Designing a minibinder for a homoserine acyltransferase from Nocardia

On one helix of this target sits a glutamate, with a pair of phenylalanines two places further along the chain. A binder that settles here has to deal with a negative charge and a greasy, aromatic patch side by side. The target is a homoserine O-acetyltransferase/O-succinyltransferase family protein from Nocardia, and enzymes of this family transfer an acyl group to homoserine on the way to methionine.

Target sequence: MAVTFFGIDPLRASIDVDWPALAAMDALIISGSEPKAADIAAEPSLAVVDRILRDCSGAASLLFSCQSAHAALHLLHGLERHRLPYRAHGAFDHWVHGAALDRMGGVQPGAHPGTALVEGLATPVRVTHSRWNAMTSADLREAGVDILLDSEEAEWHLATGPDGLRHVFLQGHPEYLPDTMAREHRRDLRRWLSDPMRPFPAIPSRYFPHDTEQTLLDLAVRLRTTFDPTLLDGFPLPTHHSEVMADWTADAEVFFANWIRAVAQARSTSTTPAAPAPQPIPSI
Starting binder, 89 residues: DDDDEEEEEEELEEDEKKIDEEFEELEKKVDDGQDVDIGPFSLTFELLDPNISPKEAARVWRRYKRKQGYRPERVNQLLERLRERRERQ

A model of the two together, with the target as the first chain:
């Protein structure tokens, strides 16, 4: 089963993309890119996502992550992205919230095939978010996008189109490593030291253990009084998920395996592929 | 400062150096005539087992995440070199 990861940076997409090879994939995972515009409609990457939706429509699944999810939702459903007053930064609880469970308008009928994607996930599912932008759960529901994992605090994380597979949208970052949030917070503190007129960075929600949060609160006081960047030399970086408040990695592993299995099932029941697959590079 | 992207450049400098060093190793392999897998940049793709374990699935994600840090212009130059070499064959 042929799967590829694709970055939506227009420079990469315009210079050396084998579009026929992408169109022949069984599935694509489409990563985000750094936002360059306030409105999603003005993002340079929008044209790349638009081409993926047209040229790769033969794939069993297109999995859109982060900005690419917002771009795809804009193109497919006319949804608008909103700048948050504060970064949604931390680990947030999500609950299974499928079309079968949601009776409000914009939901699909009860036999939703997307429920295969959430099979075996914990309750709640912990998901990391690191974003300045949002599309709201309410807007997705009004547009008829099926939400499978939702949160009051962080809005939706996992949503799909009506068949539960051809278009999959992720707003959060299930792929984050145990230290990713810590590195982001340290980066934010360094930026504050370089420009203290900015708001002081908030500690990521539900990520650091209680003792580590107390250390970071003490660090915050010392940074604000001394402006000494060497205080960051000993910044606490976890090396394993057991050193953070929640383990999102186990659920992320289950989700991605569920998605791969769903793609394989869709291919085993579908018609013969029309385009020849590209040959793998036989190198080490 | 009126560019949001400037806020992030100073923070990532150390991590970018490590990522740049990894990419330089890939460039050296290409210089030596080897093919390299840079995954999400469309010269190669993953052949995944439908029965992939959750841990192996996550390893594929993590490999991809690391490659996102590669500088776009250097990636495109490297991809062009690999494409030209294949066209010679």
């Amino acid at each position: 089963m042929a799967v590829t990861f694709f970055g939506i940076d227009p420079l990469r997409a315009s210079i050396d993309v084998d579009w026929p090879a992408l169109a022949a994939m069984d599935a694509l995972i489409i990563s985000g890119s750094e936002p360059k515009a306030a409105d999603i409609a003005a993002e340079p990457s929008l044209a790349v996502v638009d081409r993926i939706l047209r040229d790769c429509s033969g794939a069993a699944s297109l999995l859109f992550s982060c900005q690419s999810a917002h771009a795809a939702l804009h193109l497919l459903h006319g949804l608008e992205r909103h700048r948050l007053p504060y970064r949604a930064h931390g680990a947030f609880d999500h609950w299974v919230h499928g079309a079968a469970l949601d009776r409000m308008g914009g939901v699909q009928p009860g036999a939703h095939p997307g429920t295969a994607l959430v099979e075996g996930l914990a309750t709640p599912v912990r998901v990391t978010h690191s974003r300045w932008n949002a599309m709201t759960s309410a807007d997705l529901r009004e547009a008829g996008v099926d939400i499978l994992l939702d949160s009051e605090e962080a809005e939706w994380h996992l949503a799909t189109g009506p068949d539960g597979l051809r278009h999959v949208f992720l707003q959060g970052h299930p792929e984050y490593l145990p230290d990713t949030m810590a590195r982001e917070h340290r980066r934010d503190l360094r930026r504050w030291l370089s420009d203290p007129m900015r708001p002081f960075p908030a500690i990521p929600s539900r990520y650091f253990p209680h003792d580590t949060e107390q250390t970071l609160l003490d660090l915050a006081v010392r940074l604000r009084t001394t402006f000494d960047p060497t205080l960051l030399d000993g910044f606490p970086l976890p090396t394993h998920h057991s050193e953070v408040m929640a383990d999102w990695t186990a659920d992320a592993e289950v989700f991605f395996a569920n998605w791969i299995r769903a793609v394989a099932q869709a291919r085993s029941t579908s018609t013969t592929p029309a385009a020849p697959a590209p040959q793998p590079i036989p190198s080490i | 400062d009126d560019d949001d992207e400037e806020e992030e450049e100073e923070e990532l400098e150390e991590d970018e150096k490590k990522i740049d060093e990894e990419f330089e190793e890939l460039e050296k392999k290409v210089d030596d005539g080897q093919d390299v897998d840079i995954g999400p940049f469309s010269l190669t793709f993953e052949l995944l087992d439908p029965n992939i374990s959750p841990k192996e699935a996550a390893r594929v994600w993590r490999r991809y995440k690391r490659k996102q840090g590669y500088r776009p212009e250097r990636v495109n130059q490297l991809l062009e070199r690999l494409r030209e070499r294949r066209e010679r064959q």

That glutamate is E253, and the phenylalanines are F255 and F256. Around them lie the target's first strand (M1 to G7), the residues just after it (I8 to D16, including R12), and a loop running from H173 to L177. The binder has a long first helix, a loop leading into a short strand, another loop, and a second long helix.

Every structure and every outcome here comes from a prediction model; nothing has been tested in an assay. Each trial changes the incumbent, the best design so far, and is compared with it. The model finds no placement of the starting binder that it trusts, so that design has no dependable contacts to describe.

1. Does P50→M favour or disfavour binding to the target? P50 sits in the binder's loop between the strand and the second helix, and it has no trusted contacts to lose. The change is predicted to disfavour binding, and the incumbent stays. M50 has no reliable placement either. A likely reason is that proline's ring stiffens a loop, while methionine is flexible.

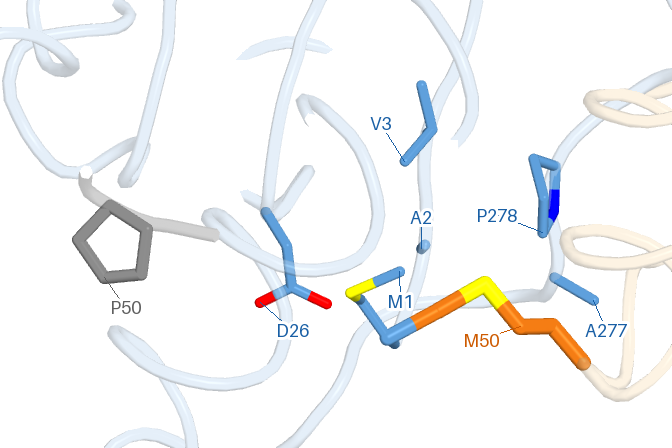
Close-up of P50→M, with the old binder laid onto the new pose: old side chain gray, new one orange, and target residues including M1, A2 and V3 blue. These views use one predicted model apiece and draw its polar contacts as dashes; the description keeps to bonds found in a majority of the models.

2. Suppose a colleague thinks that E9→S, P54→R and N76→F together make the binder bind more poorly than the incumbent. Is that right? E9 is on the first helix, while P54 and N76 are on the second; none has a dependable contact beforehand. The model sides with the colleague: binding is predicted to be weaker, and the incumbent stays. The new residues have no trusted contacts, so nothing shows which of the three is to blame.

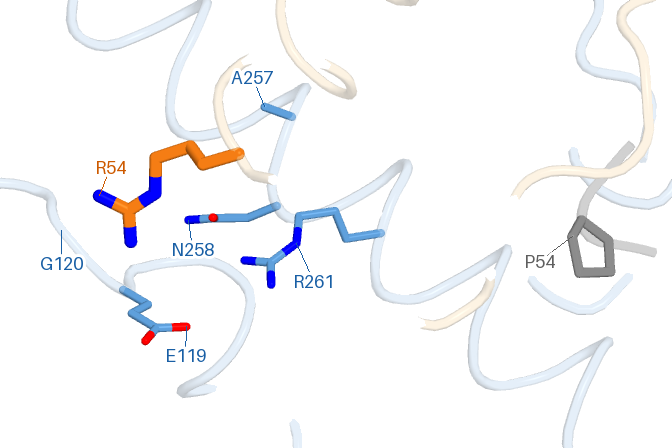
Close-up of P54→R, with the old binder laid onto the new pose, near target residues E119, A257, N258 and R261.

3. How does E14→H compare with the incumbent? E14 is on the first helix, again without a trusted contact. The variant probably matches the incumbent in predicted binding, and it is not carried forward. H14 is not reliably placed. Swapping an acid for a mostly neutral ring seems to matter little here, though the contacts cannot say why.

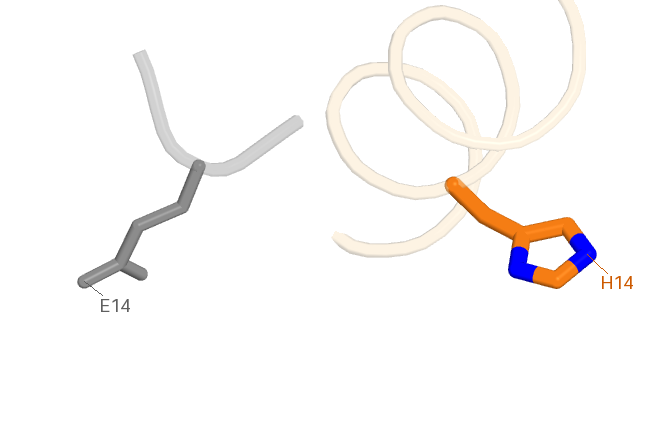
Close-up of E14→H, with the old binder laid onto the new pose; no target residue is close enough to be drawn.

4. What is the effect of changing E14→R, A57→K and W61→Y together? E14 is on the first helix, A57 and W61 on the second, and the model gives no firm contacts for any of them. The effect is unfavourable: predicted binding suffers, and the incumbent stays. With no trusted pose afterwards, the loss cannot be pinned on the new charges or on the smaller aromatic side chain.

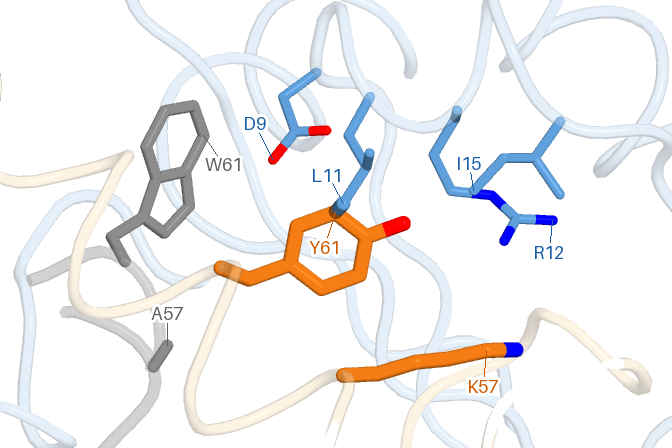
Close-up of W61→Y and A57→K, with the old binder laid onto the new pose, near target residues D9, L11, R12 and I15.

5. Would D35→T be a step backward? D35 lies in the loop ahead of the binder's strand, with no known partner on the target. It looks more like standing still: predicted binding is about the same, and the incumbent stays. T35 gains no trusted contact. The change removes a negative charge but keeps a small polar side chain, which may be all this position needs.

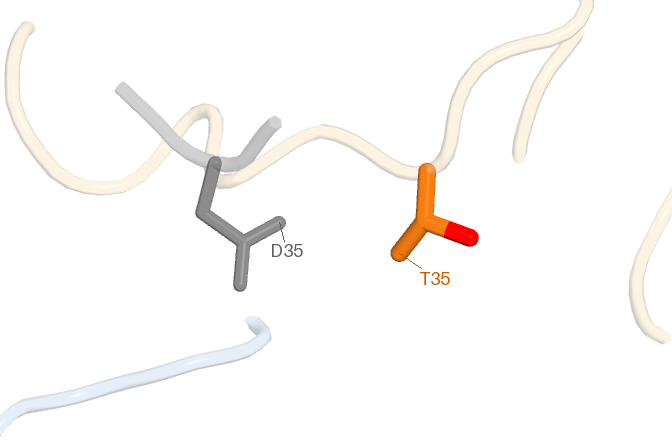
Close-up of D35→T, with the old binder laid onto the new pose; no target residue is close enough to be drawn.

6. Does A57→R leave binding intact? This change puts a long, charged side chain where the second helix has a small one, and the contacts of A57 are still unknown. The answer is no: binding is predicted to be impaired, and the incumbent stays. R57 has no trusted contacts. Its bulk and charge may simply be unwelcome at this position.

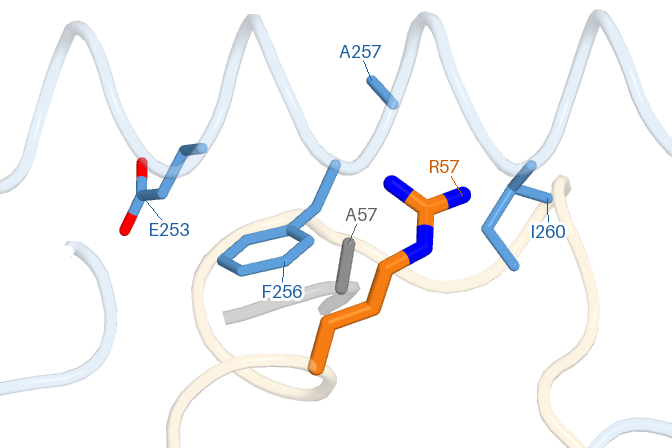
Close-up of A57→R, near target residues E253, F256, A257 and I260.

7. Does E80→N favour binding, disfavour it, or neither? E80 is far along the second helix and has no trusted contact. The prediction is neither, so the incumbent stays. N80 is no better placed. The side chain loses its charge but remains polar, and the model appears indifferent to that.

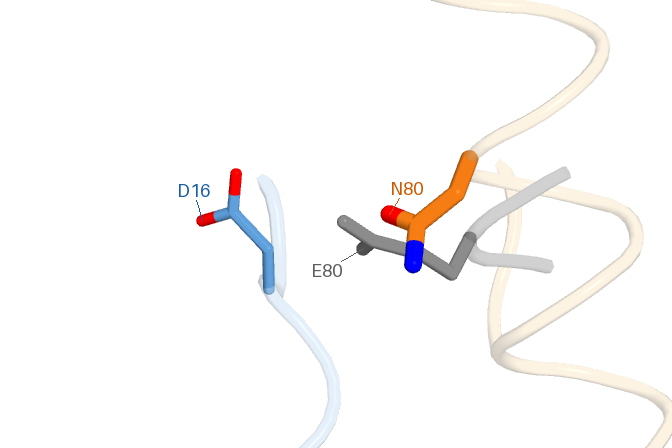
Close-up of E80→N, near target residue D16.

8. Is the I52→M variant a poorer binder than the incumbent, as a colleague might suspect? I52 is in the loop just before the second helix, its contacts unresolved. No, predicted binding is comparable, and the incumbent stays. M52 has no trusted contact. Both side chains are hydrophobic and similar in size, which probably explains the even result.

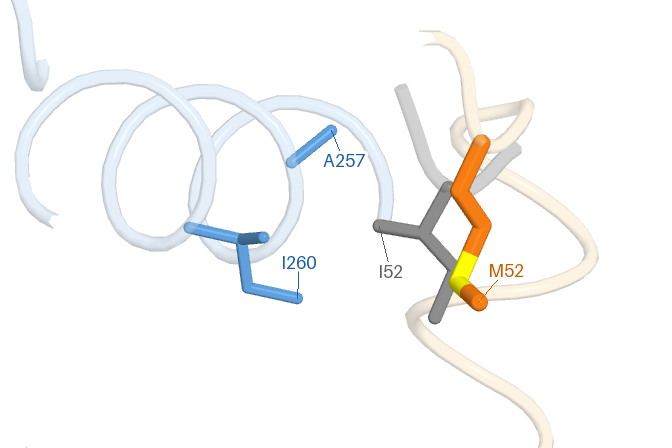
Close-up of I52→M, near target residues A257 and I260.

9. How does P50→L measure up against the incumbent? This is the loop proline of the first trial, now exchanged for a branched hydrophobic residue, and its contacts are still unknown. The variant probably underperforms in predicted binding, and the incumbent stays. L50 finds no trusted contact. Like methionine, leucine lacks proline's stiffening ring, so the same inference fits both.

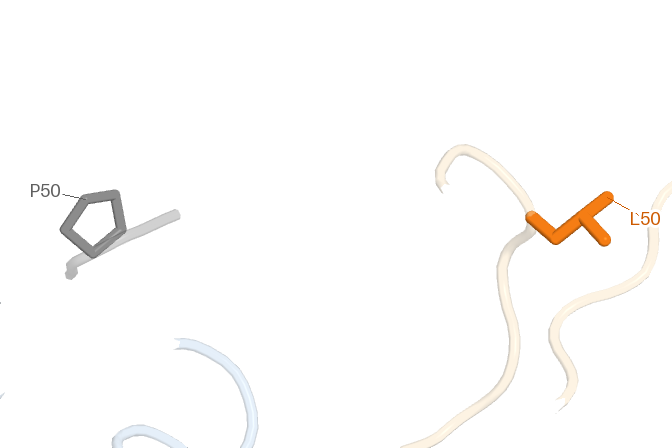
Close-up of P50→L, with the old binder laid onto the new pose; no target residue is close enough to be drawn.

10. What does E14→M do to binding? The first helix now carries a hydrophobic side chain in place of the acid, which has no trusted contact. The effect is neutral: predicted binding is essentially unaltered, and the incumbent stays. M14 does make light contact with D179 and R183 on the target. Both are charged, so an oily side chain probably has little to gain from them.

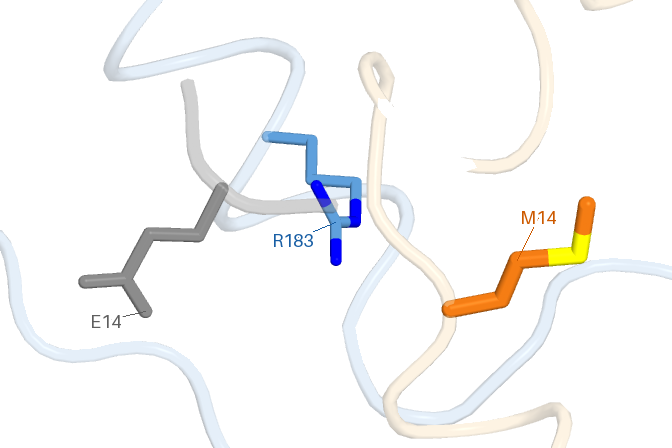
Close-up of E14→M, with the old binder laid onto the new pose, near target residue R183.

11. Would A58→G be a step backward? A58 is on the second helix, and glycine usually makes a helix less stable. Nothing is known of what A58 touches. The prediction is a large step forward, and A58→G joins the incumbent. The binder now has a trusted pose, with G58 just grazing E253. Glycine's small size may let the helix fit the target better, but so slight a contact does not explain so large a gain.

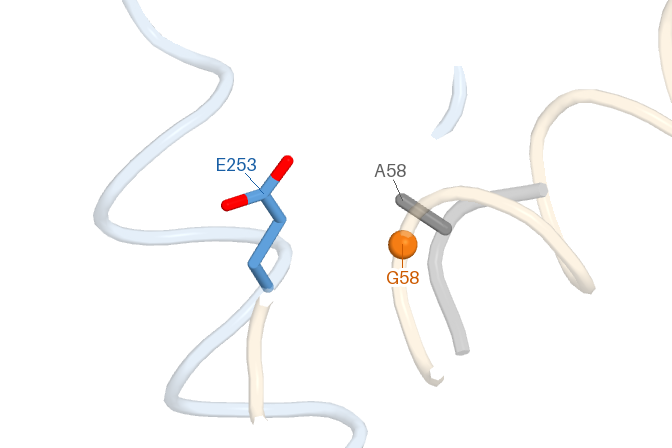
Close-up of A58→G, near target residue E253.

12. Does the combination L47→I, P50→V and R62→K leave binding intact? There are now contacts to describe. L47, on the strand, packs against A2; P50, in the loop, packs against A264; R62, on the second helix, packs against L177 and forms a salt bridge with E253. The answer is no: predicted binding is far worse, and the incumbent stays. All three residues lose their trusted contacts along with the pose. Each swap looks mild, even the one that keeps a positive charge, and the trial does not show which does the damage.

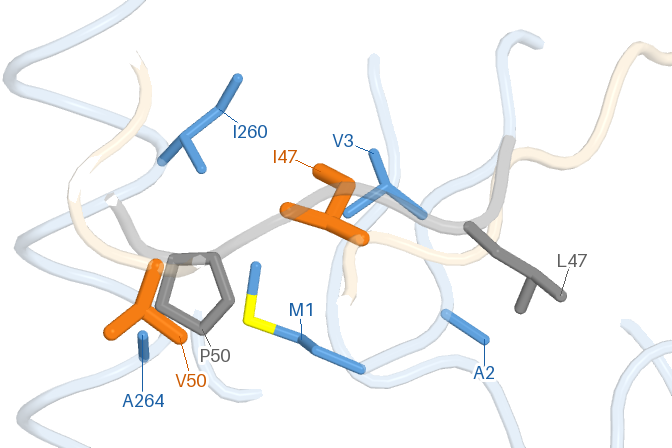
Close-up of L47→I and P50→V, near target residues M1, A2, V3, I260 and A264.

13. Does P72→R favour or disfavour binding? P72 is on the second helix and makes no steady contact with the target. The change is predicted to favour binding strongly, and it joins the incumbent. R72 only brushes I8 and G32, but the pose shifts: P40 gains a backbone-to-backbone hydrogen bond with D9, and F41 packs against F6 and V17. Proline fits poorly within a helix, so its removal may matter more than the arginine's light contacts.

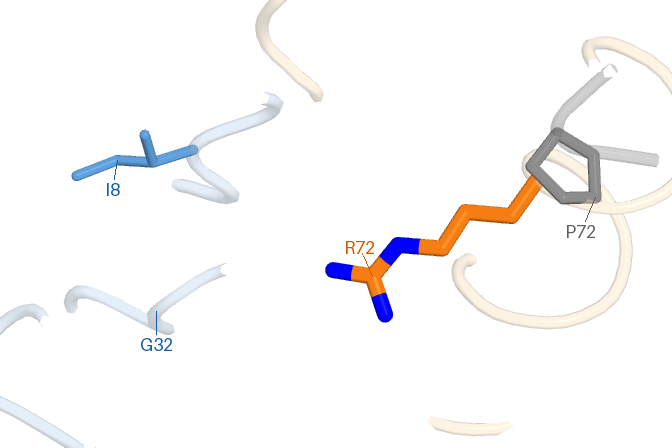
Close-up of P72→R, near target residues I8 and G32.

14. A colleague expects E46→K, Y64→E and Q68→R together to bind more poorly than the incumbent. Is that so? E46, on the strand, pairs backbone to backbone with V3 and packs against F5. Y64, on the second helix, packs against F5 and hydrogen-bonds to the backbone of G7. Q68, further along, hydrogen-bonds to S31. The model disagrees with the colleague: binding is predicted to be stronger, and all three changes are carried forward. K46 keeps its contacts, and E64 keeps F5 but loses G7. R68 keeps S31 and adds G7 and the backbone of G32, perhaps because arginine is longer. Elsewhere E5 gains H241 and E8 gains L177, while the new contacts of P40 and F41 from the previous trial disappear. The credit cannot be divided.

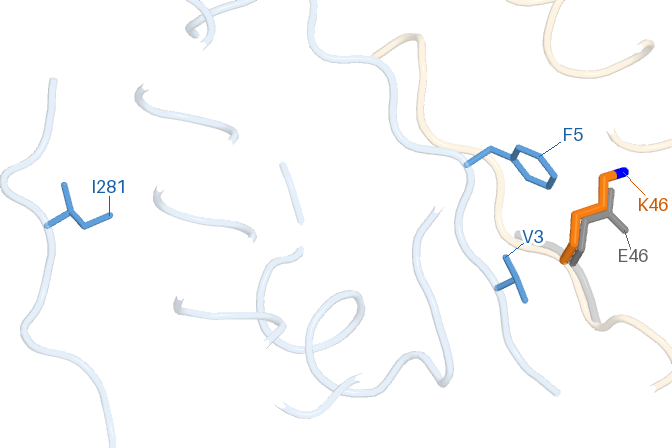
Close-up of E46→K, near target residues V3, F5 and I281.

15. How does L12→I compare with the incumbent? L12, on the first helix, packs against L177. The variant probably matches the incumbent in predicted binding, and it is not carried forward. I12 packs against the same leucine. The two side chains are equally greasy and equal in size, so the even result is unsurprising.

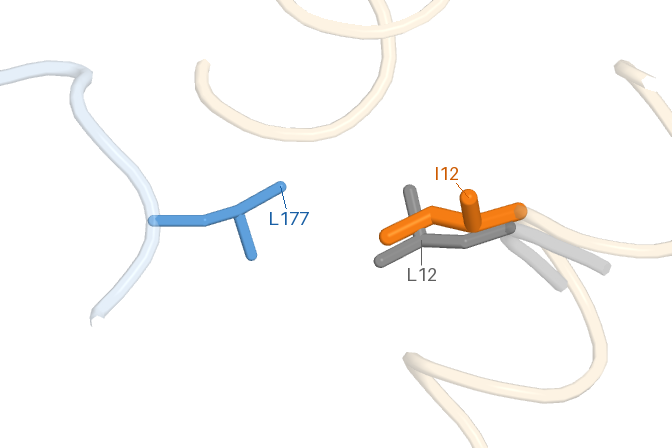
Close-up of L12→I, near target residue L177.

16. What is the combined effect of E5→K, T44→V and L79→M? E5, on the first helix, packs against H241 and hydrogen-bonds to its backbone. T44, on the strand, pairs backbone to backbone with F5. L79, on the second helix, only grazes L11. The effect is unfavourable: predicted binding weakens, and the incumbent stays. K5 packs against H240 instead, the backbone of V44 bonds to T4 rather than pairing with F5, and M79 has no steady contact. E8, S42 and R62 also lose contacts. The loss of backbone pairing is a plausible cause, but the three changes cannot be separated.

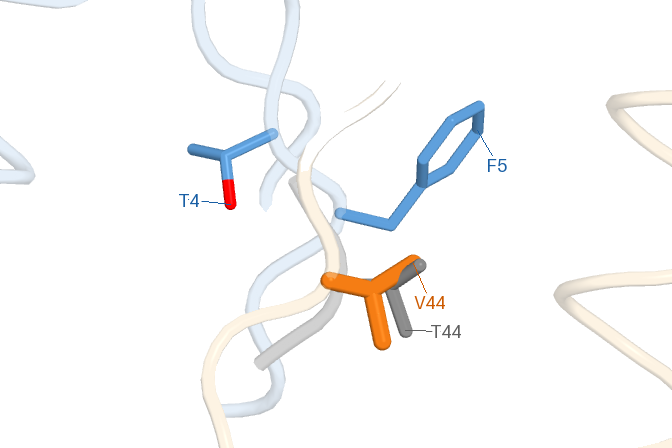
Close-up of T44→V, near target residues T4 and F5.

17. Would P40→V, L47→I and W61→I together be a step backward? P40, in the loop before the strand, lightly touches R12 and D16. L47 packs against A2. W61, on the second helix, packs against L170, P174, E175, F255 and F256. Yes, and a large one: predicted binding is far worse, and the incumbent stays. V40 packs against R12 and S14, and I47 keeps A2. I61 reaches only F5, E175 and F256, while E5 and E8 lose their contacts. The smaller, non-aromatic side chain at 61 may well contribute, though the trial does not isolate it.

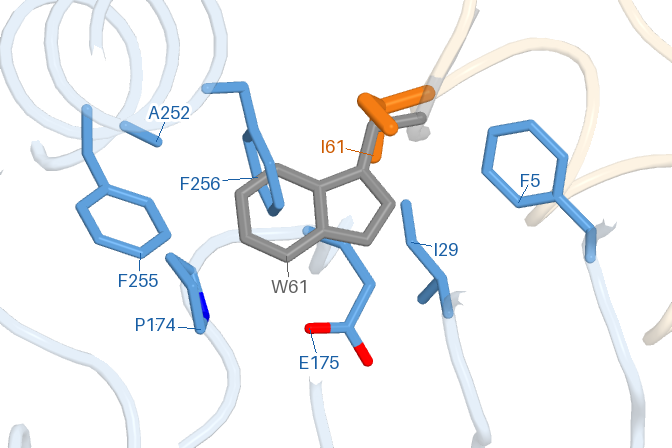
Close-up of W61→I, near target residues F5, P174, E175, F255 and F256.

The best design overall is therefore the incumbent from trial 14, which carries A58→G, P72→R, E46→K, Y64→E and Q68→R. It is predicted to bind far better than the starting design, with a confident interface.

Final binder: DDDDEEEEEEELEEDEKKIDEEFEELEKKVDDGQDVDIGPFSLTFKLLDPNISPKEAGRVWRREKRKRGYRRERVNQLLERLRERRERQ

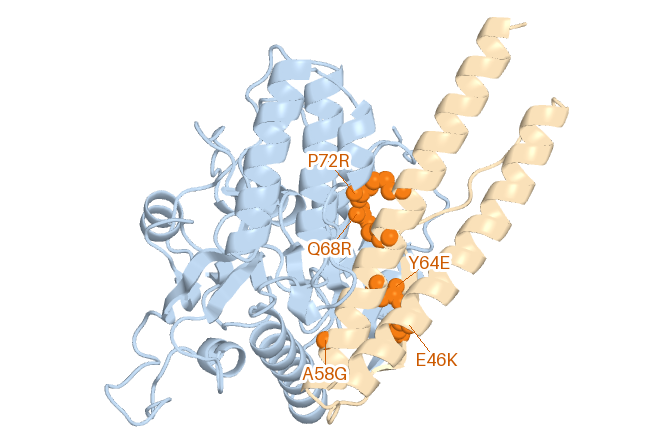
The whole final complex, with the target pale blue, the binder pale orange, and the side chains that differ from the start shown as orange spheres.

What does this target want from a binder? The predictions favor a strand that pairs with the target's own first strand. In the final model S42, just ahead of the binder's strand, and T44, K46 and L48 within it pair backbone to backbone with G7, F5, V3 and M1, while L43, F45 and L47 supply hydrophobic side chains against neighbours such as F6, L22 and A2. Both trials with isoleucine at 47 do far worse, but always in company, so leucine is the cautious choice rather than a proven need.

The second helix carries the other half. Position 61 seems to want a large aromatic side chain for F255, F256 and P174; tyrosine and isoleucine both appear in losing combinations, never alone. Position 57 should stay small, since arginine alone is predicted to hurt. Position 58 favors glycine over alanine, and position 72 favors arginine over proline, each with a large predicted gain on its own. Positive side chains suit the acidic spots: R62 with E253, K65 with E175, and R66 with D179, although R66 also sits near the like-charged R183. R68 offers hydrogen bonds to S31 and G32, but its benefit was only seen alongside two other changes.

In the loop between strand and helix, keep P50: methionine and leucine are each predicted to weaken binding. I52 packs against I260 in the final model, and methionine was tolerated there when tried on the starting design. On the first helix, position 12 seems to need only a greasy side chain for L177, and position 14 accepted histidine or methionine without clear gain, again on the starting design. The main things to avoid are bulk and charge at 57, loss of the proline at 50, and bundles of seemingly mild swaps across residues that already hold the interface.